A lone tryptophan sits among the strands and loops of the site that concerns us, on a glyoxalase-like domain protein. Our binder is an antibody Fv. Every structure and binding outcome here is computed, not measured.

The target: MELGNFSVSLSVKDLHASIKFYETLGFRQVSGDVTQNWIVLSNGNARIGLFQGMFEGNMMTFNPKWDEQKNTTAGTDVREIAQALEDAGYTLLQSLQAEGEEGPAYFMVKDLDGNVLLFDQHV

The starting design: VH: QVQLVQSGAEVKKPGASVKVSCKGSGYDYDGILIHWVRQAPGQRLEWIGEIKLSTSFTKYNQKFKGRVTLTVDISASTAYMELSSLRSEDTAVYYCARSFLLFGFKIWGQGTLVTVSS VL: DVVMTQSPLSLPVTPGEPASISCRSSQSLLKADTYTYLNWYLQKPGQSPQLLIYGLSTRGSGVPDRFSGSGSGTDFTLKISRVEAEDVGVYYCMQNLGAPYTFGQGTKVEIK

Backbone model:
């Protein structure tokens, strides 16, 4: 099972201060809009999103069928990932949001310790 | 800094259509949804539908029976709600609102009054 | 559709005193012990709605800590620990468990 691109989405209280902190660790912006209170930073294979005022807590984000450069790749469809969790007896935090059997779809789930995972397929 | 700015008030006759715009910024970000909510005079808020801006994935309130279409122009940072076959009961203030996934409607437009009268 | 019912519909308050607004849903908004799809909004006179609480008890960014949400799967309460004059307006609960998302009737909070 291939879950696609991975990043950690961190909620922050002061976006500019947090950017300075992560830039000290060698992170550099790869996407985002600071005027919209969010940014995505990368340091080699480490990828983090910083978000001010959009949600509380932190979240893991997977993009099925995408690589780090947003190129479409072979991989497990988000619908199959959701089904595998449900077949194993887990309940999704936000049920699969889809308009059919293919293409973009997303869902959210908490792990057993309350950590939030987002599976957000764009293709 | 983050605002949603809606198009101006509209007066329409029954049977016509209206298209309300909702201009923001950063519409290409993953996880951003625009919701449309209306409020008829003296009535509660009523959800019309949502569009996930990065994918154009939509969900609609079935009450509108295919009369509503939500679209987005990412390059213009503008979302649109088109409501067709207007009735006098459609007279309301129409709001756009922005959420990040399921985490509440944080940012709201100023509202657009649509009046449907003969 | 999930029906949301608020009480009271009108709530006169004195600044400095606590206030409490109830909301009840026609079905449980708690999914699998993990999340409650209950949100609160305030619409001040002449303004657009503004988010207060999402996910039962989580305050939106910038919302004062005098606002708190609590409840069960079907019965919910918004509390204002000490009402301020700027808190007047209509309060709405909303469910986003399933489409269509639905709002309560509103509770009008006003200074006596």
């Amino acid at each position: 099972m291939e879950l696609g691109n991975f990043s950690v989405s961190l909620s922050v209280k002061d976006l500019h201060a947090s950017i300075k902190f992560y830039e000290t660790l060698g992170f550099r912006q790869v996407s985002g809009d600071v005027t919209q209170n969010w940014i995505v930073l990368s340091n080699g294979n480490a990828r983090i999103g910083l978000f001010q005022g959009m949600f509380e807590g932190n979240m893991m984000t997977f993009n099925p069928k995408w690589d780090e450069q947003k190129n479409t790749t072979a991989g497990t469809d988000v619908r199959e990932i959701a089904q595998a969790l449900e077949d194993a007896g887990y309940t999704l935090l936000q049920s699969l949001q889809a308009e059919g059997e293919e293409g973009p779809a997303y869902f959210m789930v908490k792990d057993l310790d309350g950590n939030v995972l987002l599976f957000d397929q764009h293709v | 800094q983050v605002q949603l700015v809606q198009s101006g008030a509209e007066v329409k006759k029954p049977g016509a259509s209206v298209k309300v715009s909702c201009k923001g910024s950063g519409y290409d970000y993953d996880g951003i949804l625009i919701h449309w909510v209306r409020q008829a005079p003296g009535q509660r808020l009523e959800w019309i539908g949502e569009i996930k801006l990065s994918t154009s994935f939509t969900k609609y309130n079935q009450k509108f029976k295919g009369r509503v279409t939500l679209t987005v122009d990412i390059s213009a940072s503008t979302a649109y709600m088109e409501l067709s076959s207007l009735r006098s009961e459609d007279t309301a203030v129409y709001y756009c609102a922005r959420s990040f996934l399921l985490f509440g409607f944080k940012i709201w437009g100023q509202g657009t009054l649509v009046t449907v009268s003969s | 559709d999930v029906v949301m019912t608020q009480s009271p519909l009108s709530l006169p308050v004195t600044p400095g005193e606590p206030a409490s607004i109830s909301c009840r849903s026609s079905q449980s908004l708690l999914k699998a012990d993990t999340y409650t799809y209950l949100n609160w909004y305030l619409q001040k006179p002449g303004q657009s709605p503004q988010l207060l609480i999402y996910g039962l008890s989580t305050r939106g960014s910038g919302v004062p800590d005098r606002f708190s949400g609590s409840g069960s799967g079907t019965d919910f309460t918004l509390k204002i620990s000490r009402v301020e004059a700027e808190d007047v307006g209509v309060y709405y609960c909303m469910q986003n468990l399933g489409a269509p998302y639905t709002f309560g009737q509103g509770t009008k909070v006003e200074i006596k």

The prefixes H: and L: mark the binder's heavy and light chains, and unprefixed residues belong to the target. Numbering runs sequentially along each chain. Each mutant is made from, and compared with, the baseline, meaning the best design so far.

Should we worry that L:R59H might wreck binding?

Prediction: No, it seems to leave binding alone. Arginine and histidine both merely graze Glu56 from this CDR-L2 position, so the arginine's charge probably contributes little. The start remains the baseline.

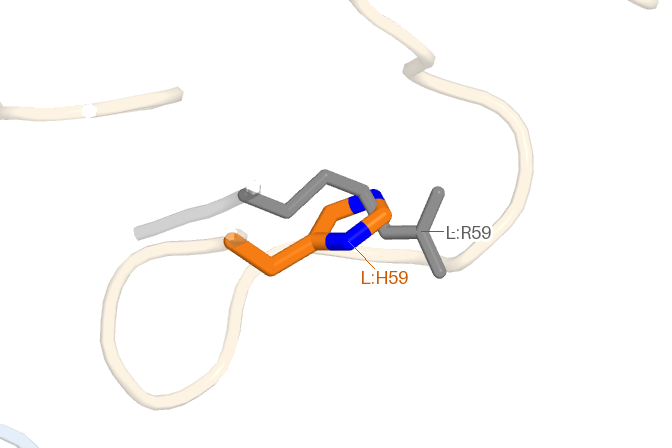
The L:R59H edit, with the old side chain gray and the new one orange; target residues, blue in close-ups, are too distant to appear here. These views use one predicted model apiece and draw its polar contacts as dashes; the discussion ignores those that don't recur across predictions.

Is binding enhanced by H:K59Y together with L:A32Y?

Prediction: No, it is diminished. In the baseline, H:Lys59 in CDR-H2 hydrogen-bonds to Gln97, and L:Ala32 in CDR-L1 rests against Thr91. The mutant cannot be placed reliably on the target, so a lost bond or a crowding ring is only a guess.

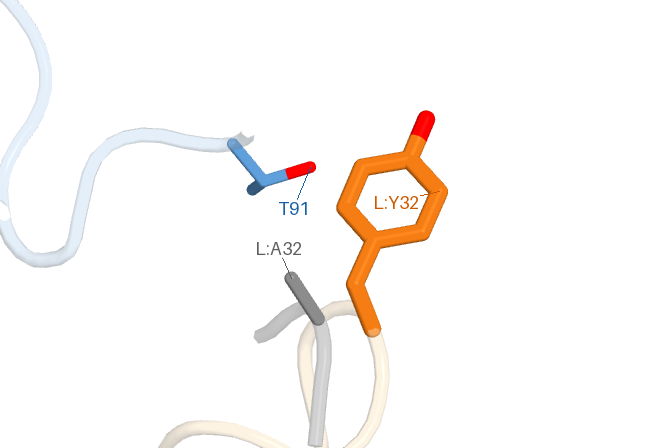
The L:A32Y edit beside Thr91.

Which better describes L:A32H, a stronger binder than the baseline or a weaker one?

Prediction: Neither; it is about equivalent. Histidine keeps the Thr91 contact and adds a hydrogen bond to it, while heavy-chain contacts are both gained and lost. There appears to be room for more than alanine, but no net reward.

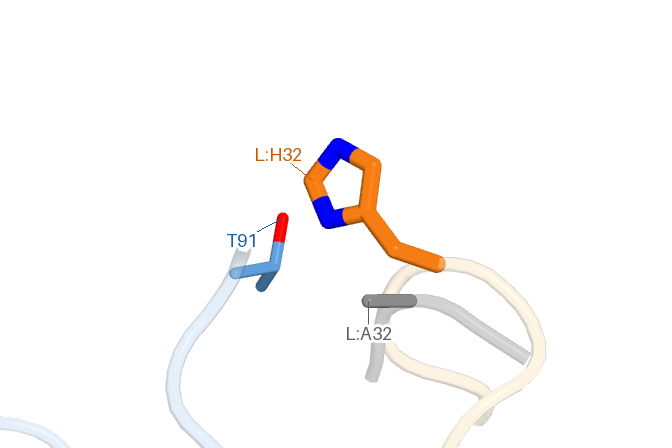
The L:A32H edit beside Thr91.

If H:L102T and L:A32D are both made, would you call the result stronger or weaker?

Prediction: Much weaker. H:Leu102 in CDR-H3 ordinarily nestles against Leu93, Gln94 and Met108, and the mutant yields no trustworthy structure. Threonine may cover that greasy patch poorly, and aspartate may be costly to bury beside Thr91, but we cannot separate the two effects.

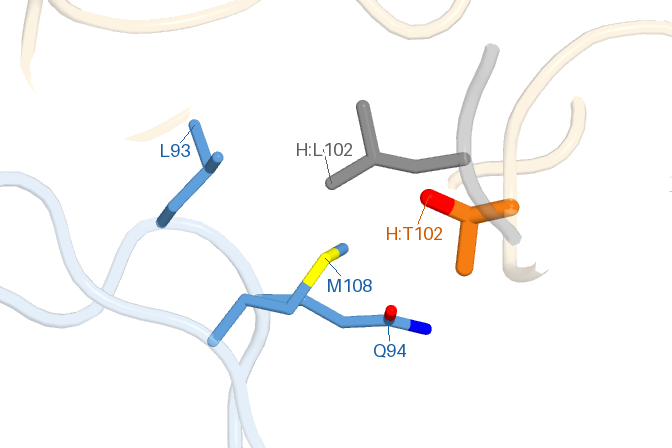
The H:L102T edit with Leu93, Gln94 and Met108.

Does pairing H:T58F with L:Y35K compromise binding?

Prediction: Yes, it does. Beforehand, H:Thr58 in CDR-H2 hydrogen-bonds to Glu99, and L:Tyr35 in CDR-L1 leans on Leu93. The new arrangement is uncertain. Phenylalanine lacks threonine's hydroxyl, and a charged lysine is a poor partner for leucine, so either edit could be responsible.

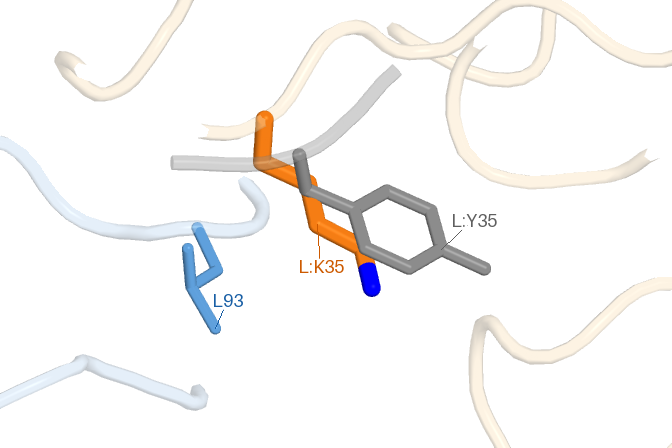
The L:Y35K edit beside Leu93.

Is H:K52Y worth making?

Prediction: Not for binding; no real change is expected. H:Lys52 in CDR-H2 lies against Tyr106 and forms a salt bridge with Asp120. Tyrosine touches both and hydrogen-bonds to Asp120, so one polar interaction plausibly stands in for another. We keep the lysine.

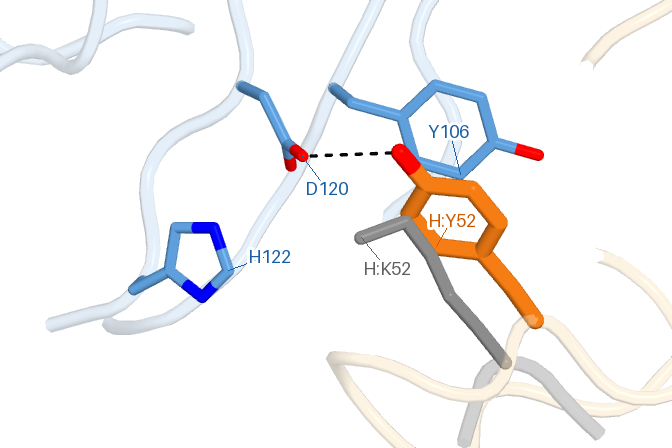
The H:K52Y edit with Tyr106, Asp120 and His122.

Is there reason to fear that H:F100Y harms binding?

Prediction: Yes, binding is expected to worsen. H:Phe100 in CDR-H3 sits among Met54, Phe55 and Met59, and tyrosine retains only the last two. The hydrogen bond from H:Arg98 to Gln36 also goes. This nonpolar cluster probably accommodates a hydroxyl poorly.

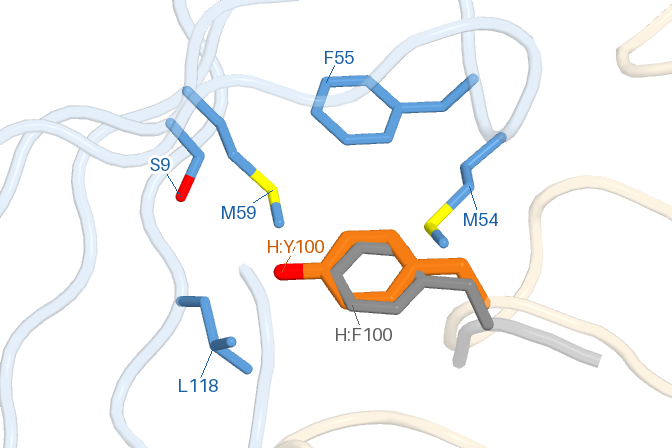
The H:F100Y edit with Ser9, Met54, Phe55, Met59 and Leu118.

Does H:F57I enhance binding to the target?

Prediction: Yes, it does. In CDR-H2, phenylalanine contacts Gln97, Ala98, Glu99 and Tyr106. Isoleucine trades Ala98 and Glu99 for Pro104 and Ala105, which suggests that a compact, branched side chain settles better against this less polar surface. This mutant becomes the baseline.

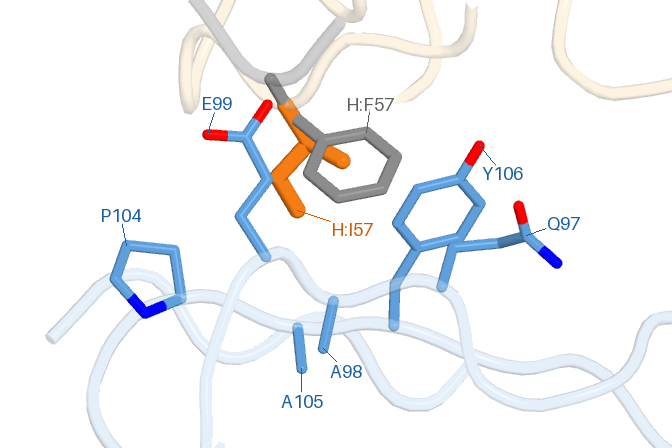
The H:F57I edit with Gln97, Ala98, Glu99, Pro104, Ala105 and Tyr106.

Is H:K52V better described as a stronger binder or a weaker one?

Prediction: A weaker one. Valine still reaches Tyr106 but offers Asp120 nothing. Recall that tyrosine, which bonds to that aspartate, is tolerated here. Together, the results suggest that Asp120 needs a polar partner, though not necessarily a charged one.

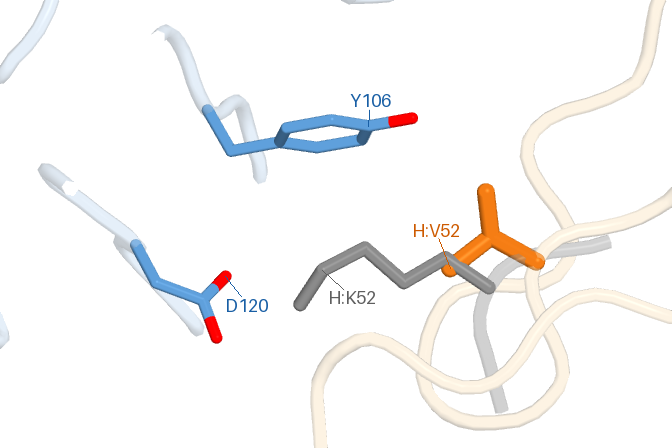
The H:K52V edit with Tyr106 and Asp120.

Suppose we make H:K106Q: is the result stronger or weaker?

Prediction: Stronger. This CDR-H3 lysine rests on Gly53, whereas glutamine only brushes Gly53 and Met54. Elsewhere, H:Ser54 gains a hydrogen bond to His122, and L:Thr34 loses its packing against Lys110. The contacts do not clearly explain the gain, but the edit is carried forward.

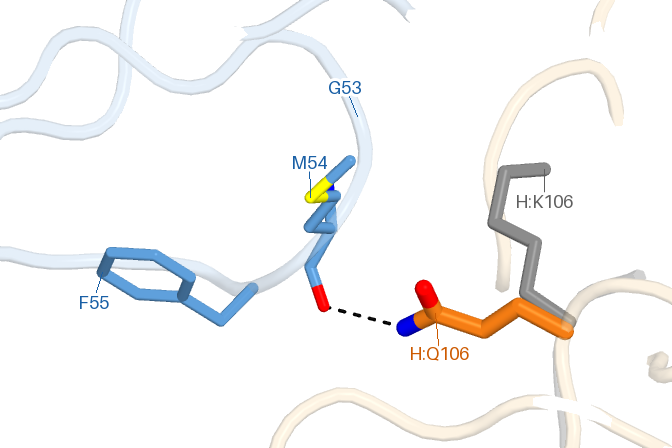
The H:K106Q edit with Gly53, Met54 and Phe55.

Do H:I32F and H:F103Y together compromise binding relative to the baseline?

Prediction: No, they improve it. H:Ile32 in CDR-H1 has no steady hold on the target, but phenylalanine reaches Met54 and our tryptophan, Trp38. In CDR-H3, H:Tyr103 keeps its predecessor's contacts with Phe55 and Met108. The added aromatic packing may outweigh contacts lost elsewhere with Gln94 and Glu56, although neither edit is tested alone. Both join the baseline.

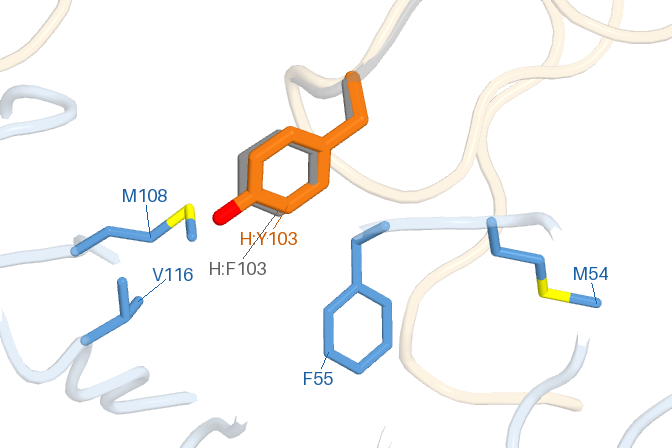
The H:F103Y edit with Met54, Phe55, Met108 and Val116.

How about H:G26A with H:T55G: is that worthwhile?

Prediction: Not for binding, which should stay about the same. The CDR-H1 position has no steady target contact as either glycine or alanine. In CDR-H2, H:Thr55 meets Pro104 and His122, while glycine only skims Pro104, so that packing seems dispensable. Neither edit is kept.

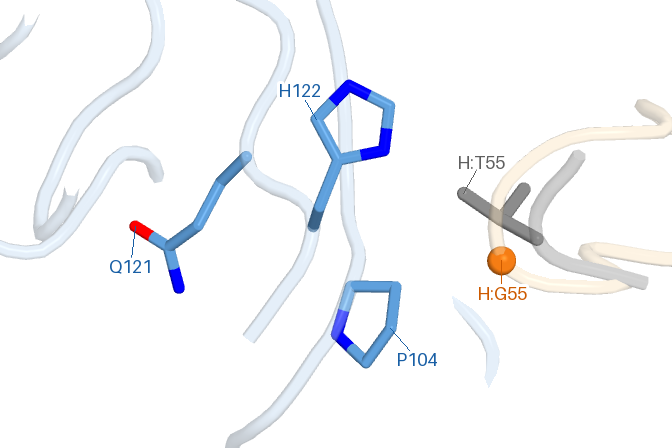
The H:T55G edit with Pro104, Gln121 and His122.

Should H:S56H make us nervous about binding?

Prediction: No, binding looks undisturbed. Serine and histidine alike scarcely reach Glu99, so this CDR-H2 position probably matters little. The baseline stands.

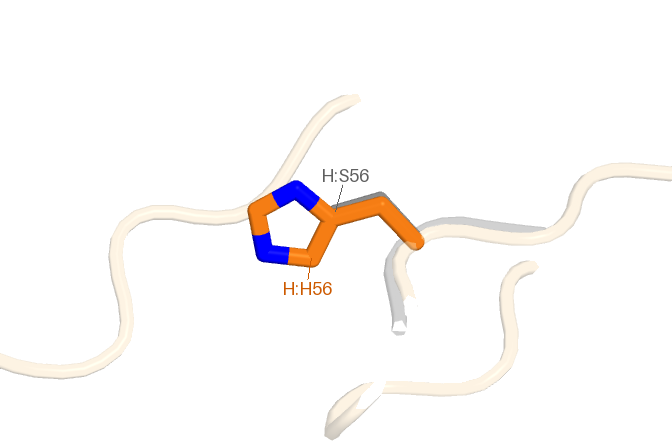
The H:S56H edit, with no target residue near enough to draw.

Is binding enhanced by combining H:L102I with L:Y37F?

Prediction: Yes, it is enhanced. Isoleucine keeps leucine's contacts with Leu93 and Met108 and regains Gln94. In CDR-L1, L:Tyr37 hydrogen-bonds to the backbone of Leu93, whereas phenylalanine packs against that residue instead. A better nonpolar fit around Leu93 is plausible, though we cannot apportion the credit. Both edits are kept.

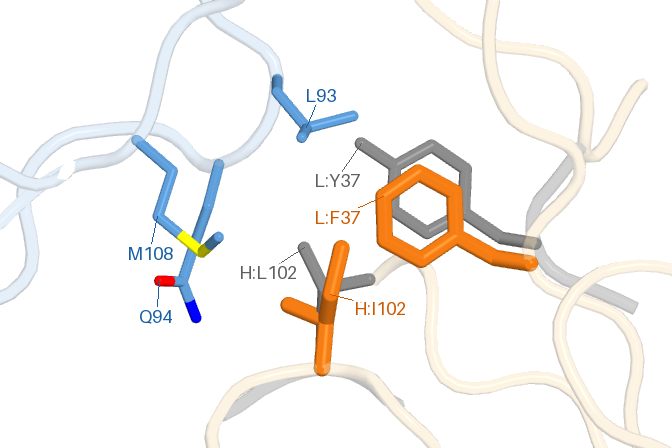
The H:L102I and L:Y37F edits with Leu93, Gln94 and Met108.

Which would you expect of L:K31W, a stronger binder or a weaker one?

Prediction: A weaker one. L:Lys31 in CDR-L1 touches Thr91 and hydrogen-bonds to Ser95. Tryptophan covers Thr91 and Leu93 and bonds to the Leu92 backbone, but the Ser95 bond disappears, as does the one between H:Ser54 and His122. Those losses may cost more than the ring supplies.

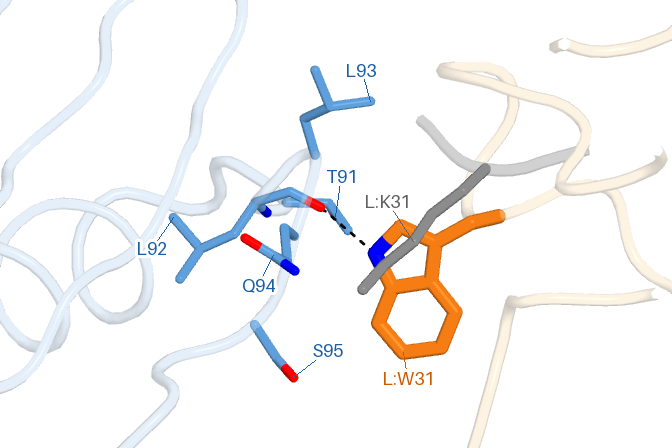
The L:K31W edit with Thr91, Leu92, Leu93, Gln94 and Ser95.

The best design of the series therefore carries H:I32F, H:F57I, H:L102I, H:F103Y, H:K106Q and L:Y37F. It is predicted to bind far better than the start, and its interface is modelled with confidence.

Its sequence: VH: QVQLVQSGAEVKKPGASVKVSCKGSGYDYDGFLIHWVRQAPGQRLEWIGEIKLSTSITKYNQKFKGRVTLTVDISASTAYMELSSLRSEDTAVYYCARSFLIYGFQIWGQGTLVTVSS VL: DVVMTQSPLSLPVTPGEPASISCRSSQSLLKADTYTFLNWYLQKPGQSPQLLIYGLSTRGSGVPDRFSGSGSGTDFTLKISRVEAEDVGVYYCMQNLGAPYTFGQGTKVEIK

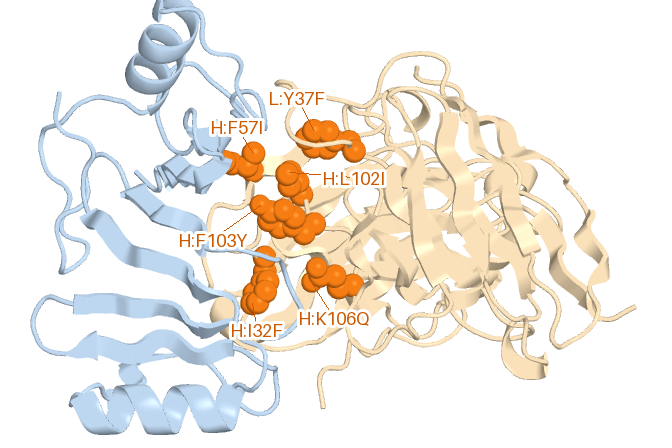
The whole final complex, with the target pale blue, the binder pale orange and the side chains that differ from the start as orange spheres.

So what does this target want from a binder? The predictions favor a largely nonpolar core, with H:Phe100, H:Leu101, H:Ile102 and H:Tyr103 covering Met54, Phe55, Met59, Leu93 and Met108. Around it, they favor aromatic H:Tyr29 and H:Phe32 against Trp38, aromatic L:Tyr35 and L:Phe37 against Leu93, and branched H:Ile57 beside Pro104. Several of these choices are supported only as pairs or by their contacts.

Among the polar positions, they favor a hydrogen-bond donor such as H:Lys52 for Asp120, L:Lys31 for Ser95, and neutral H:Gln106 near Met54. They argue against adding a hydroxyl to H:Phe100, leaving Asp120 without its partner, or replacing L:Lys31 with tryptophan. More tentatively, they also discourage polar or charged replacements for the side chains that pack around Leu93.